# Designing an antibody against the antitoxin HicB

Target, bacterial antitoxin HicB: MEKKVKYAAIYIKEPTGGYSVSVPSLPGCFSQGETLEEAKVNIAEAIESHLESLRADGEDVPAPEEELVSSITVSVPQPVTS

Starting antibody Fv: VH: QVQLQESGPGLVKPSETLSLTCTVSGGSISIRSYAWGWIRQPPGKGLEWIGSIYPRGSTLYNPSLKSRVTISVDTSKNQFSLKMNSMTAADTAVYYCARIRIKYSKKPPPTFYWLFAYWGQGTLVTVSS VL: QSALTQPPSVSGAPGQRVAISCTGSSANDIAGYGAHWYQQLPRTAPKLLIYGSDKRSSGVPDRFSGSQSGTSASLVITGLQPEDEADYFCQSLDDNQNAGVFGTGTKVTVL

Here is the predicted structure of the unmutated complex.
């Protein structure tokens, strides 16, 4: 039975358009896409390819780290005025 | 045994699109543990990574070139291709295709390497009117 | 796009030692991803010499060695021979740009 493993992916919207994607638990695993949906499909292929390189070399799969993500609302300091 | 060969025009007019193809022999482009890249070298200068593609079509591009570059793969022909729009004299270079081996290192900090282990012979593309 | 910094040239007499530095700018390149080294003989494609900062590729003589310290990597050639006259490039990843990156290149001259 094949194990299912989840890896967190970080999506960054690029100034030139589209998204770049990285996987913190798999440093060096990158992908891109023109839409968020495309980027999700593309990073899945990149992850699978990186894991296949491990299998082909007889290496163990790196375990995902426990990763917690949240949004924190803060006030931005105002410039000093007279 | 894997061999890569670039093909395409050696001369491109300014503002036109460069189109190159890399034909892979002695191995399958569909092997998922590899990716496939394009690198260029202006005469007398250094190497610049243009972009890479995974076997099922996922691409990565150099941010400085992304707006005018498209890389694609045709697994039925065992080929991958580069298109670069809006060519200028600054784009005159030898263009290489390469196979990228994805390799993991356990050494802290653990990471994946991109190793450009197999290269084509390169093809000179001159941009001139 | 950023490049890894290398000296433009180094030289040595036959039998001598030369060293080539390759310097990244942050923890998101050589420090995080190591460095790989390529030899480019005149009018030929680059050839992988060293990977993972210190491992020789198959068939590479042991007079070629590599090392890494922090954001910097080094390629050392001992017992310098005339056929070592070539351009040498380091290569890594740039995590800030999710990109492959090559060094600026170093010409080795054998005197």
């Amino acid at each position: 039975m094949e194990k299912k493993v989840k890896y967190a992916a970080i999506y960054i919207k690029e100034p030139t358009g589209g998204y770049s994607v990285s996987v913190p638990s798999l440093p060096g695993c990158f992908s891109q896409g023109e839409t968020l949906e495309e980027a999700k499909v593309n990073i899945a292929e990149a992850i699978e390819s990186h894991l296949e390189s491990l299998r082909a070399d007889g290496e163990d799969v790196p375990a995902p780290e426990e990763e917690l993500v949240s949004s924190i609302t803060v006030s931005v300091p105002q410039p000093v005025t007279s | 045994q894997v061999q890569l060969q670039e093909s395409g025009p050696g001369l491109v007019k300014p503002s036109e699109t460069l189109s190159l193809t890399c034909t892979v022999s002695g191995g399958s482009i569909s092997i998922r543990s590899y990716a496939w890249g394009w690198i260029r070298q202006p005469p007398g200068k250094g190497l610049e990574w243009i972009g890479s593609i995974y076997p099922r079509g996922s691409t990565l591009y150099n941010p400085s070139l992304k707006s005018r570059v498209t890389i694609s793969v045709d697994t039925s022909k065992n080929q991958f291709s580069l298109k670069m729009n809006s060519m200028t004299a600054a784009d005159t270079a030898v263009y290489y295709c390469a196979r990228i081996r994805i390799k993991y290192s356990k050494k802290p900090p653990p990471t994946f390497y991109w190793l450009f282990a197999y290269w084509g012979q390169g093809t000179l593309v001159t941009v001139s009117s | 796009q950023s490049a890894l910094t290398q000296p433009p040239s180094v030289s040595g007499a036959p039998g001598q030692r030369v060293a080539i530095s390759c310097t990244g700018s942050s923890a998101n390149d050589i420090a995080g991803y190591g460095a790989h080294w390529y030899q480019q003989l005149p009018r030929t494609a680059p050839k992988l010499l060293i990977y993972g900062s210190d491992k020789r590729s198959s068939g590479v003589p042991d007079r070629f060695s590599g090392s890494q310290s922090g954001t910097s990597a080094s390629l050392v050639i001992t017992g310098l021979q005339p056929e070592d006259e070539a351009d040498y490039f380091c290569q890594s990843l740039d995590d800030n740009q999710n990109a492959g990156v090559f060094g600026t290149g170093t010409k080795v001259t054998v005197l």

The site centres on a target helix running through Asn42, Glu45, His50, Ser53 and Asp57, beside a loop and strand spanning Leu26 to Gln32. The heavy CDRs make most of the contacts, while the light chain reaches the area around target Phe30.

Numbering is sequential along each chain, and binder residues are marked heavy or light. All structures and outcomes are computed, not measured in experiments.

## Trial 1

Problem: Does heavy S33D/G57Q with light Y33H improve binding?

Solution: No, predicted binding is far worse. Originally, heavy Ser33 rests against target Glu52 and Ser53, heavy Gly57 grazes target Glu45, and light Tyr33 covers target Pro27, Gly28 and Phe30. The variant cannot be placed reliably, so repulsion between the new aspartate and target Glu52 is only one possible cause.

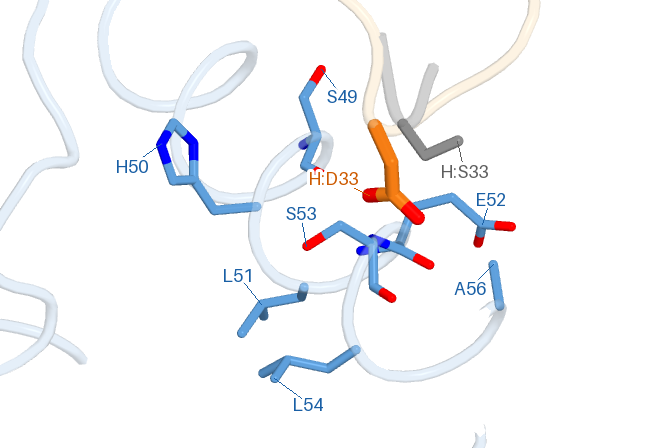
Heavy S33D overlaid on the earlier pose, with the old side chain gray, the new one orange and target residues, including Glu52 and Ser53, blue. The close-ups each come from a single predicted structure, whose polar contacts are dashed; some don't hold up in repeat predictions, and the text doesn't count them.

## Trial 2

Problem: Does heavy I102H/P110A with light Q97P improve or worsen binding?

Solution: It improves predicted binding, and all three mutations carry forward. Light Gln97 has no lasting contact, whereas proline there sits against target Ser20 and Phe30. Heavy His102 keeps isoleucine's packing against target His50 and backbone hydrogen bond to Ser53, but stops packing against that serine. Heavy position 110 only brushes target Pro27 either way. The new light-chain contact plausibly helps, though no mutation is tested alone.

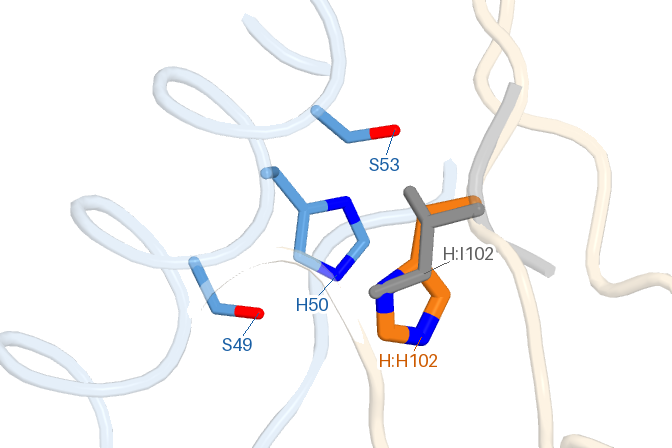
Heavy I102H with target Ser49, His50 and Ser53.

## Trial 3

Problem: What does heavy S58I do to affinity?

Solution: It lowers predicted affinity relative to the best design so far. In CDR-H2, heavy Ser58 hydrogen-bonds to target Asn42 and Glu45. Isoleucine touches both, plus target Ala46, but loses those bonds. Added hydrophobic contact seems a poor substitute in this polar spot.

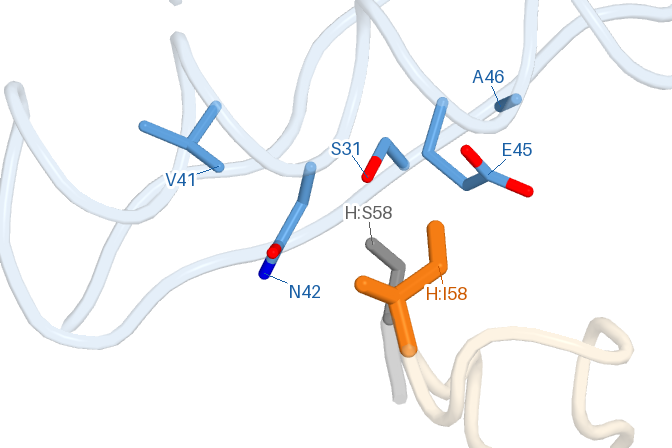
Heavy S58I with target Asn42, Glu45 and Ala46.

## Trial 4

Problem: Is heavy R32Y expected to increase affinity?

Solution: No, little change is expected, and the mutation is not kept. In CDR-H1, tyrosine trades arginine's salt bridge with target Glu48 for packing against target Glu52. The backbone hydrogen bond to target Ser49 survives. The salt bridge appears replaceable.

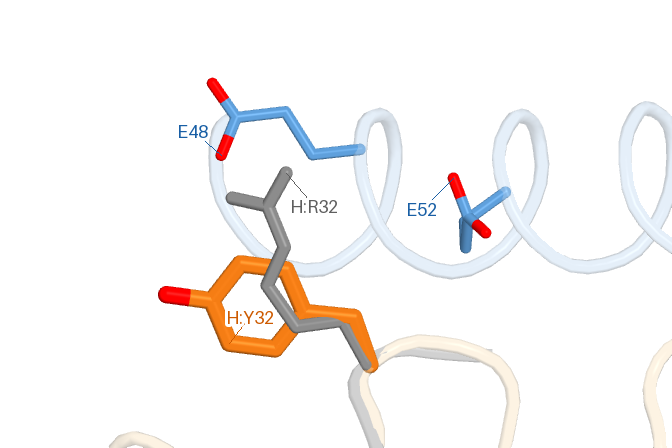
Heavy R32Y with target Glu48 and Glu52.

## Trial 5

Problem: Does heavy T111P/F112I improve binding?

Solution: No, modelled binding weakens. In CDR-H3, heavy Thr111 and Phe112 both hydrogen-bond to the backbone of target Pro27, and the phenyl ring nestles among target Leu26, Gly28, His50 and Leu54. The replacements make only glancing contacts. Losing both the bonds and the packing probably explains the decline, though the mutations cannot be judged separately.

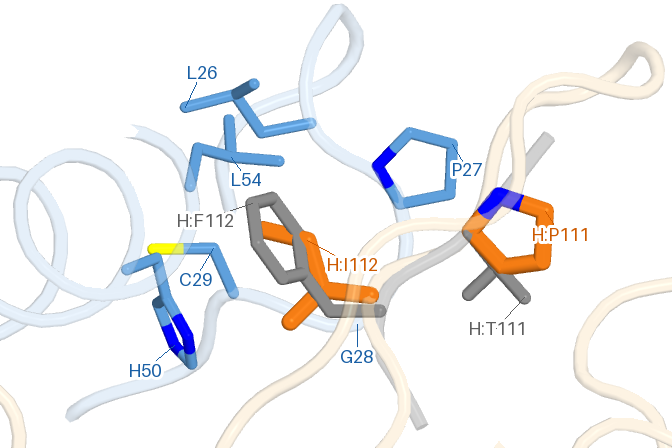
Heavy T111P/F112I with target Leu26, Pro27, His50 and Leu54.

## Trial 6

Problem: Can you tell whether heavy R56Y/L60Y/H102S improves or worsens binding?

Solution: It greatly worsens predicted binding. Beforehand, heavy Arg56 forms salt bridges with target Glu45 and Glu48, heavy Leu60 lies along target Phe30 to Gln32, and heavy His102 meets target His50. Removing a positive charge beside two glutamates may hurt, but the variant yields no trustworthy structure to check.

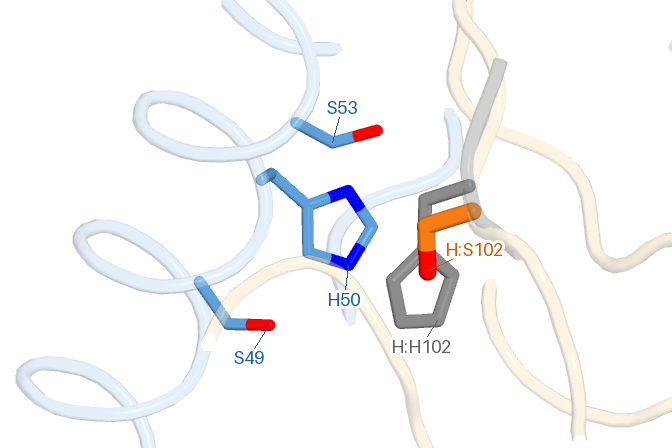
Heavy H102S overlaid on the earlier pose, with target Ser49, His50 and Ser53.

## Trial 7

Problem: How does heavy Y61L affect affinity?

Solution: Computed affinity stays about the same, so tyrosine remains. Both residues hydrogen-bond to target Gln32 through their backbone, which may explain why the side chain matters little. Heavy Arg56 loses its salt bridge to target Glu45 without evident cost.

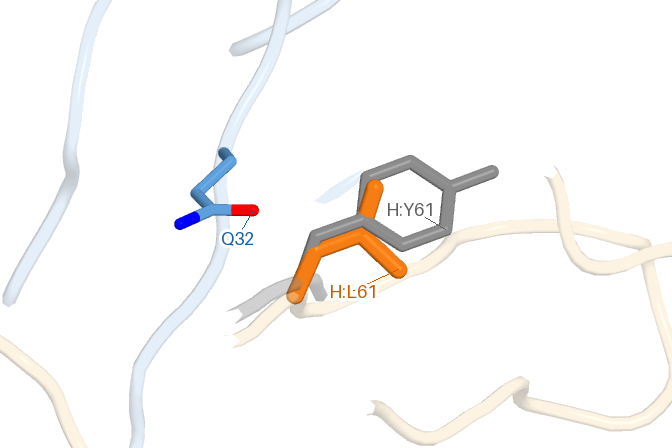
Heavy Y61L with target Gln32.

## Trial 8

Problem: Is heavy Y54V/T111V expected to increase affinity?

Solution: No, a decrease is expected. Heavy Tyr54 spans target Glu45, Ala46, Ser49 and His50, hydrogen-bonding to the histidine; the shorter valine reaches only the serine. Heavy Val111 still touches target Pro27 but lacks the hydroxyl that bonds to its backbone. Either loss could contribute.

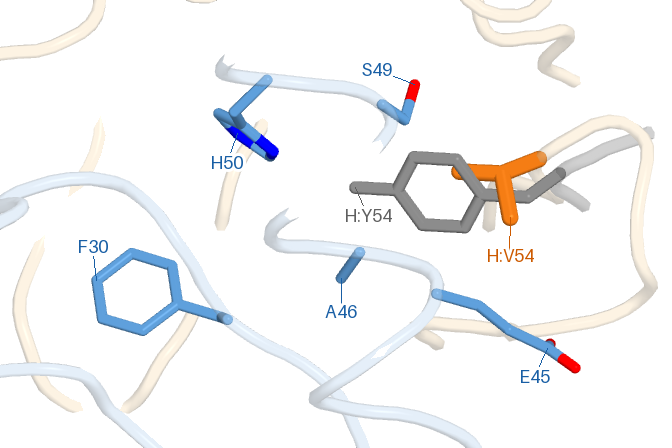
Heavy Y54V with target Glu45, Ala46, Ser49 and His50.

## Trial 9

Problem: Does heavy S33D/Y34F/Y54L improve binding?

Solution: No, binding is predicted to be much worse. Heavy Leu54 keeps most of tyrosine's helix contacts but loses target His50. Heavy Asp33 sits where serine did, bringing negative charge beside target Glu52, and heavy position 34 still just grazes target Ser49. Further away, heavy Thr111 and Phe112 lose their hydrogen bonds to target Pro27. Several penalties may be adding up.

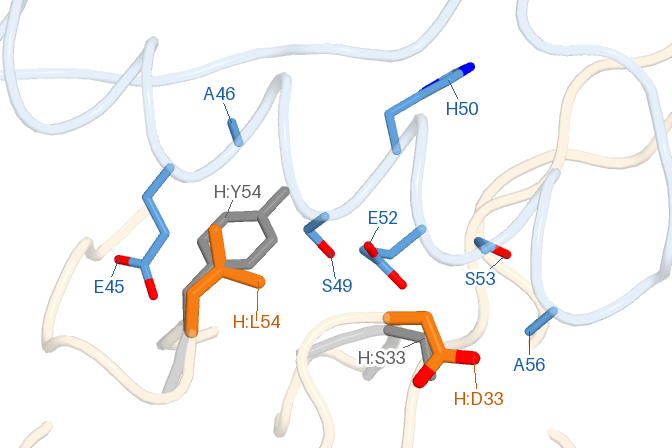
Heavy S33D/Y54L with target Glu45, His50, Glu52 and Ser53.

## Trial 10

Problem: Does heavy G57Y/L60S with light D95E strengthen or weaken binding?

Solution: It sharply weakens computed binding. In the best design so far, heavy Leu60 and light Asp95 both touch target Phe30, and heavy Gly57 lies near target Glu45. Serine may sacrifice packing, and replacing glycine may strain CDR-H2, but with no dependable model of the complex these remain guesses.

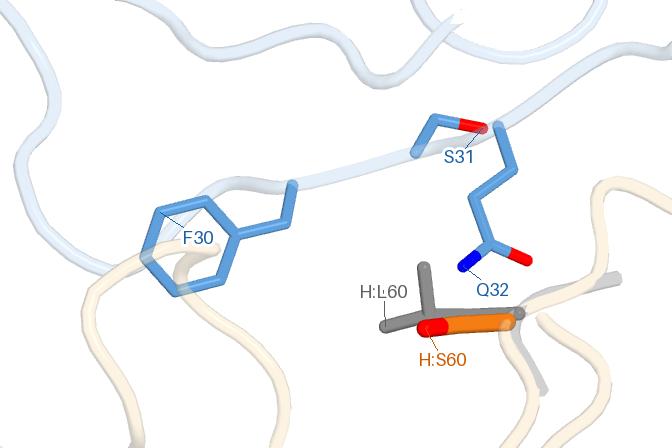
Heavy L60S overlaid on the earlier pose, with target Phe30, Ser31 and Gln32.

## Trial 11

Problem: What does heavy F112L do to affinity?

Solution: It lowers modelled affinity. Leucine preserves the backbone bond to target Pro27 and the packing against target Leu26, Gly28 and His50. It gains target Cys29 but no longer reaches target Leu54. This lone mutation suggests that the larger aromatic ring fills the pocket better, consistent with isoleucine in trial 5.

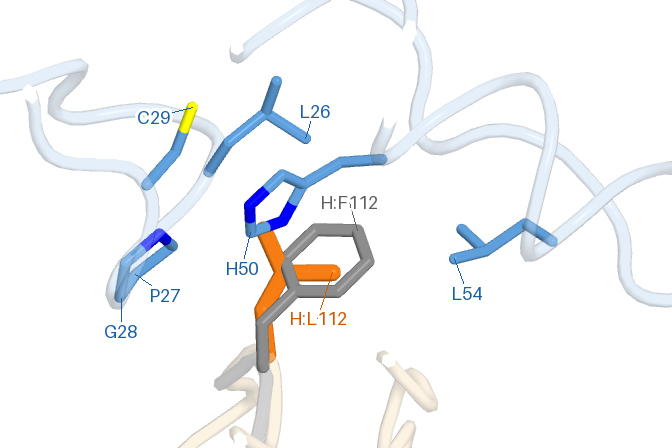
Heavy F112L with target Leu26, Cys29, His50 and Leu54.

## Trial 12

Problem: Is heavy Y54M/R56Y/S58L expected to raise affinity?

Solution: No, a large drop is expected. The mutations remove the ring that meets target His50, the charge that pairs with target Glu45 and Glu48, and the hydroxyl that bonds to target Asn42. CDR-H2 probably loses its hold on the helix, although the variant's placement is too uncertain to describe new contacts.

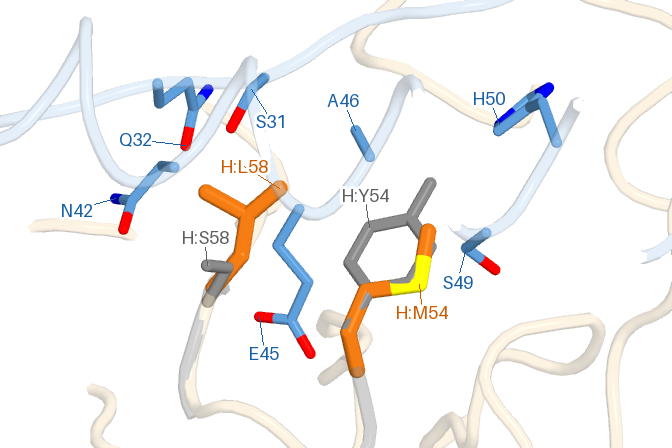
Heavy Y54M/S58L overlaid on the earlier pose, with target Asn42, Glu45 and His50.

## Trial 13

Problem: Does heavy R101K with light G32R improve binding?

Solution: Yes, predicted binding improves, and both mutations are kept. Heavy Lys101 retains arginine's salt bridge to target Asp57 and adds hydrogen bonds to the side chain and backbone of target Ser53. Light position 32 makes no stable target contact before or after. The contacts point toward lysine, but an indirect contribution from light Arg32 cannot be excluded.

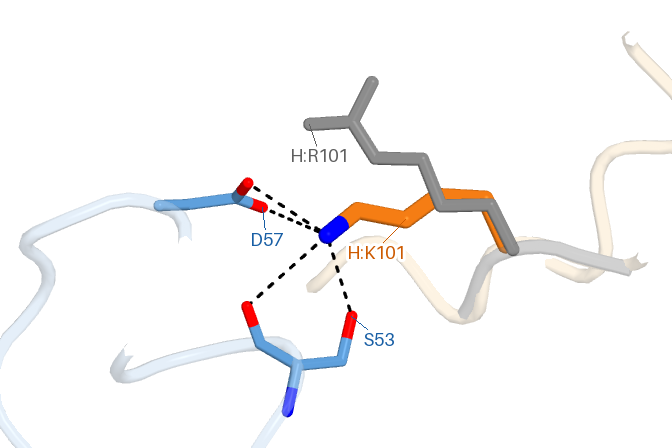
Heavy R101K with target Ser53 and Asp57.

## Trial 14

Problem: Can you tell whether heavy T59Y improves or worsens binding?

Solution: It improves modelled binding and joins the best design so far. Threonine scarcely reaches target Gln32. Tyrosine lies against target Gln32 and Glu38, and hydrogen-bonds to that glutamate and to the backbone of target Glu34. Its own backbone bonds to target Ser31 and Gln32. A long ring with a polar tip seems to tie CDR-H2 to both strand and helix. Nearby, heavy Gly57 gains a backbone bond to target Glu45, and heavy Ser58 rearranges its hydrogen bonds.

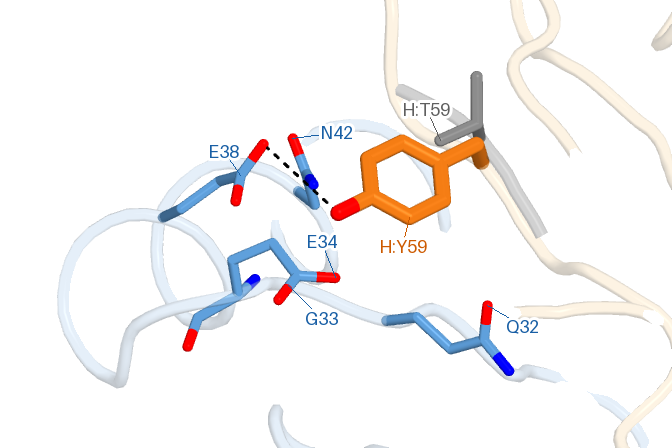
Heavy T59Y with target Gln32, Glu34 and Glu38.

## Trial 15

Problem: What does heavy Y59Q/L60Q/Y61F do to affinity?

Solution: It lowers predicted affinity. Heavy Gln59 loses tyrosine's network and only skims the target. Heavy Gln60 exchanges leucine's strand packing for a hydrogen bond to the backbone of target Phe30. Heavy Phe61 keeps its backbone bond to target Gln32 and adds packing there. Since heavy position 61 tolerates leucine, the glutamines are the likelier causes.

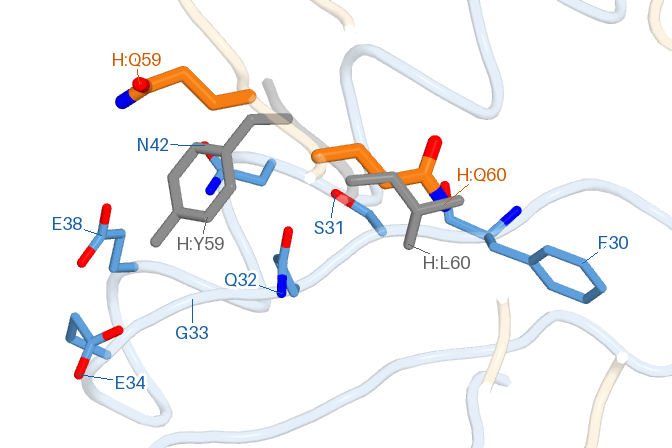
Heavy Y59Q/L60Q with target Phe30, Gln32, Glu34 and Glu38.

## The resulting design

The best design overall comes from trial 14 and carries heavy T59Y/R101K/I102H/P110A and light G32R/Q97P. It is predicted to bind far better than the start, with a confidently modelled interface.

Final sequence: VH: QVQLQESGPGLVKPSETLSLTCTVSGGSISIRSYAWGWIRQPPGKGLEWIGSIYPRGSYLYNPSLKSRVTISVDTSKNQFSLKMNSMTAADTAVYYCARIKHKYSKKPPATFYWLFAYWGQGTLVTVSS VL: QSALTQPPSVSGAPGQRVAISCTGSSANDIARYGAHWYQQLPRTAPKLLIYGSDKRSSGVPDRFSGSQSGTSASLVITGLQPEDEADYFCQSLDDNPNAGVFGTGTKVTVL

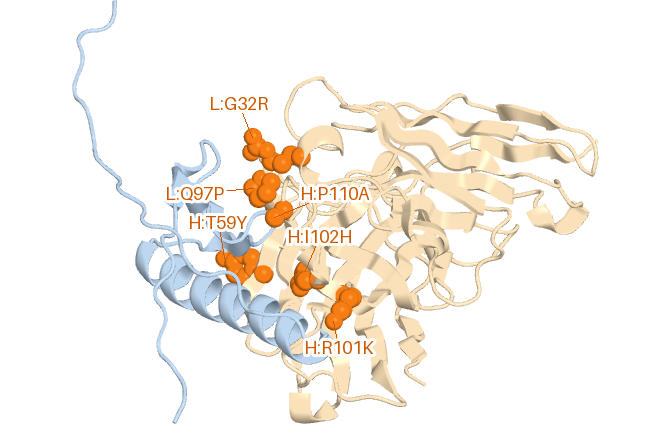
The whole final complex, with the target pale blue, the binder pale orange and side chains that differ from the start as orange spheres.

## What HicB wants from a binder

Single mutations give the clearest guidance. The predictions favor heavy Tyr59 reaching target Gln32 and Glu38, aromatic heavy Phe112 between target Leu26, His50 and Leu54, and small, polar heavy Ser58 beside target Asn42 and Glu45.

Less directly, combined mutations favor heavy Tyr54 and His102 against target His50, positive heavy Arg56 and Lys101 facing the helix's acidic residues, heavy Thr111 bonding to target Pro27, and nonpolar heavy Leu60 and light Pro97 on target Phe30. Heavy positions 32 and 61 each tolerate a replacement that preserves their backbone bond.

The predictions argue against aliphatic replacements for heavy Phe112 and hydrophobic bulk at heavy position 58. More tentatively, they disfavor losing the ring of heavy Tyr54, enlarging heavy Gly57, or placing aspartate at heavy position 33 beside target Glu52.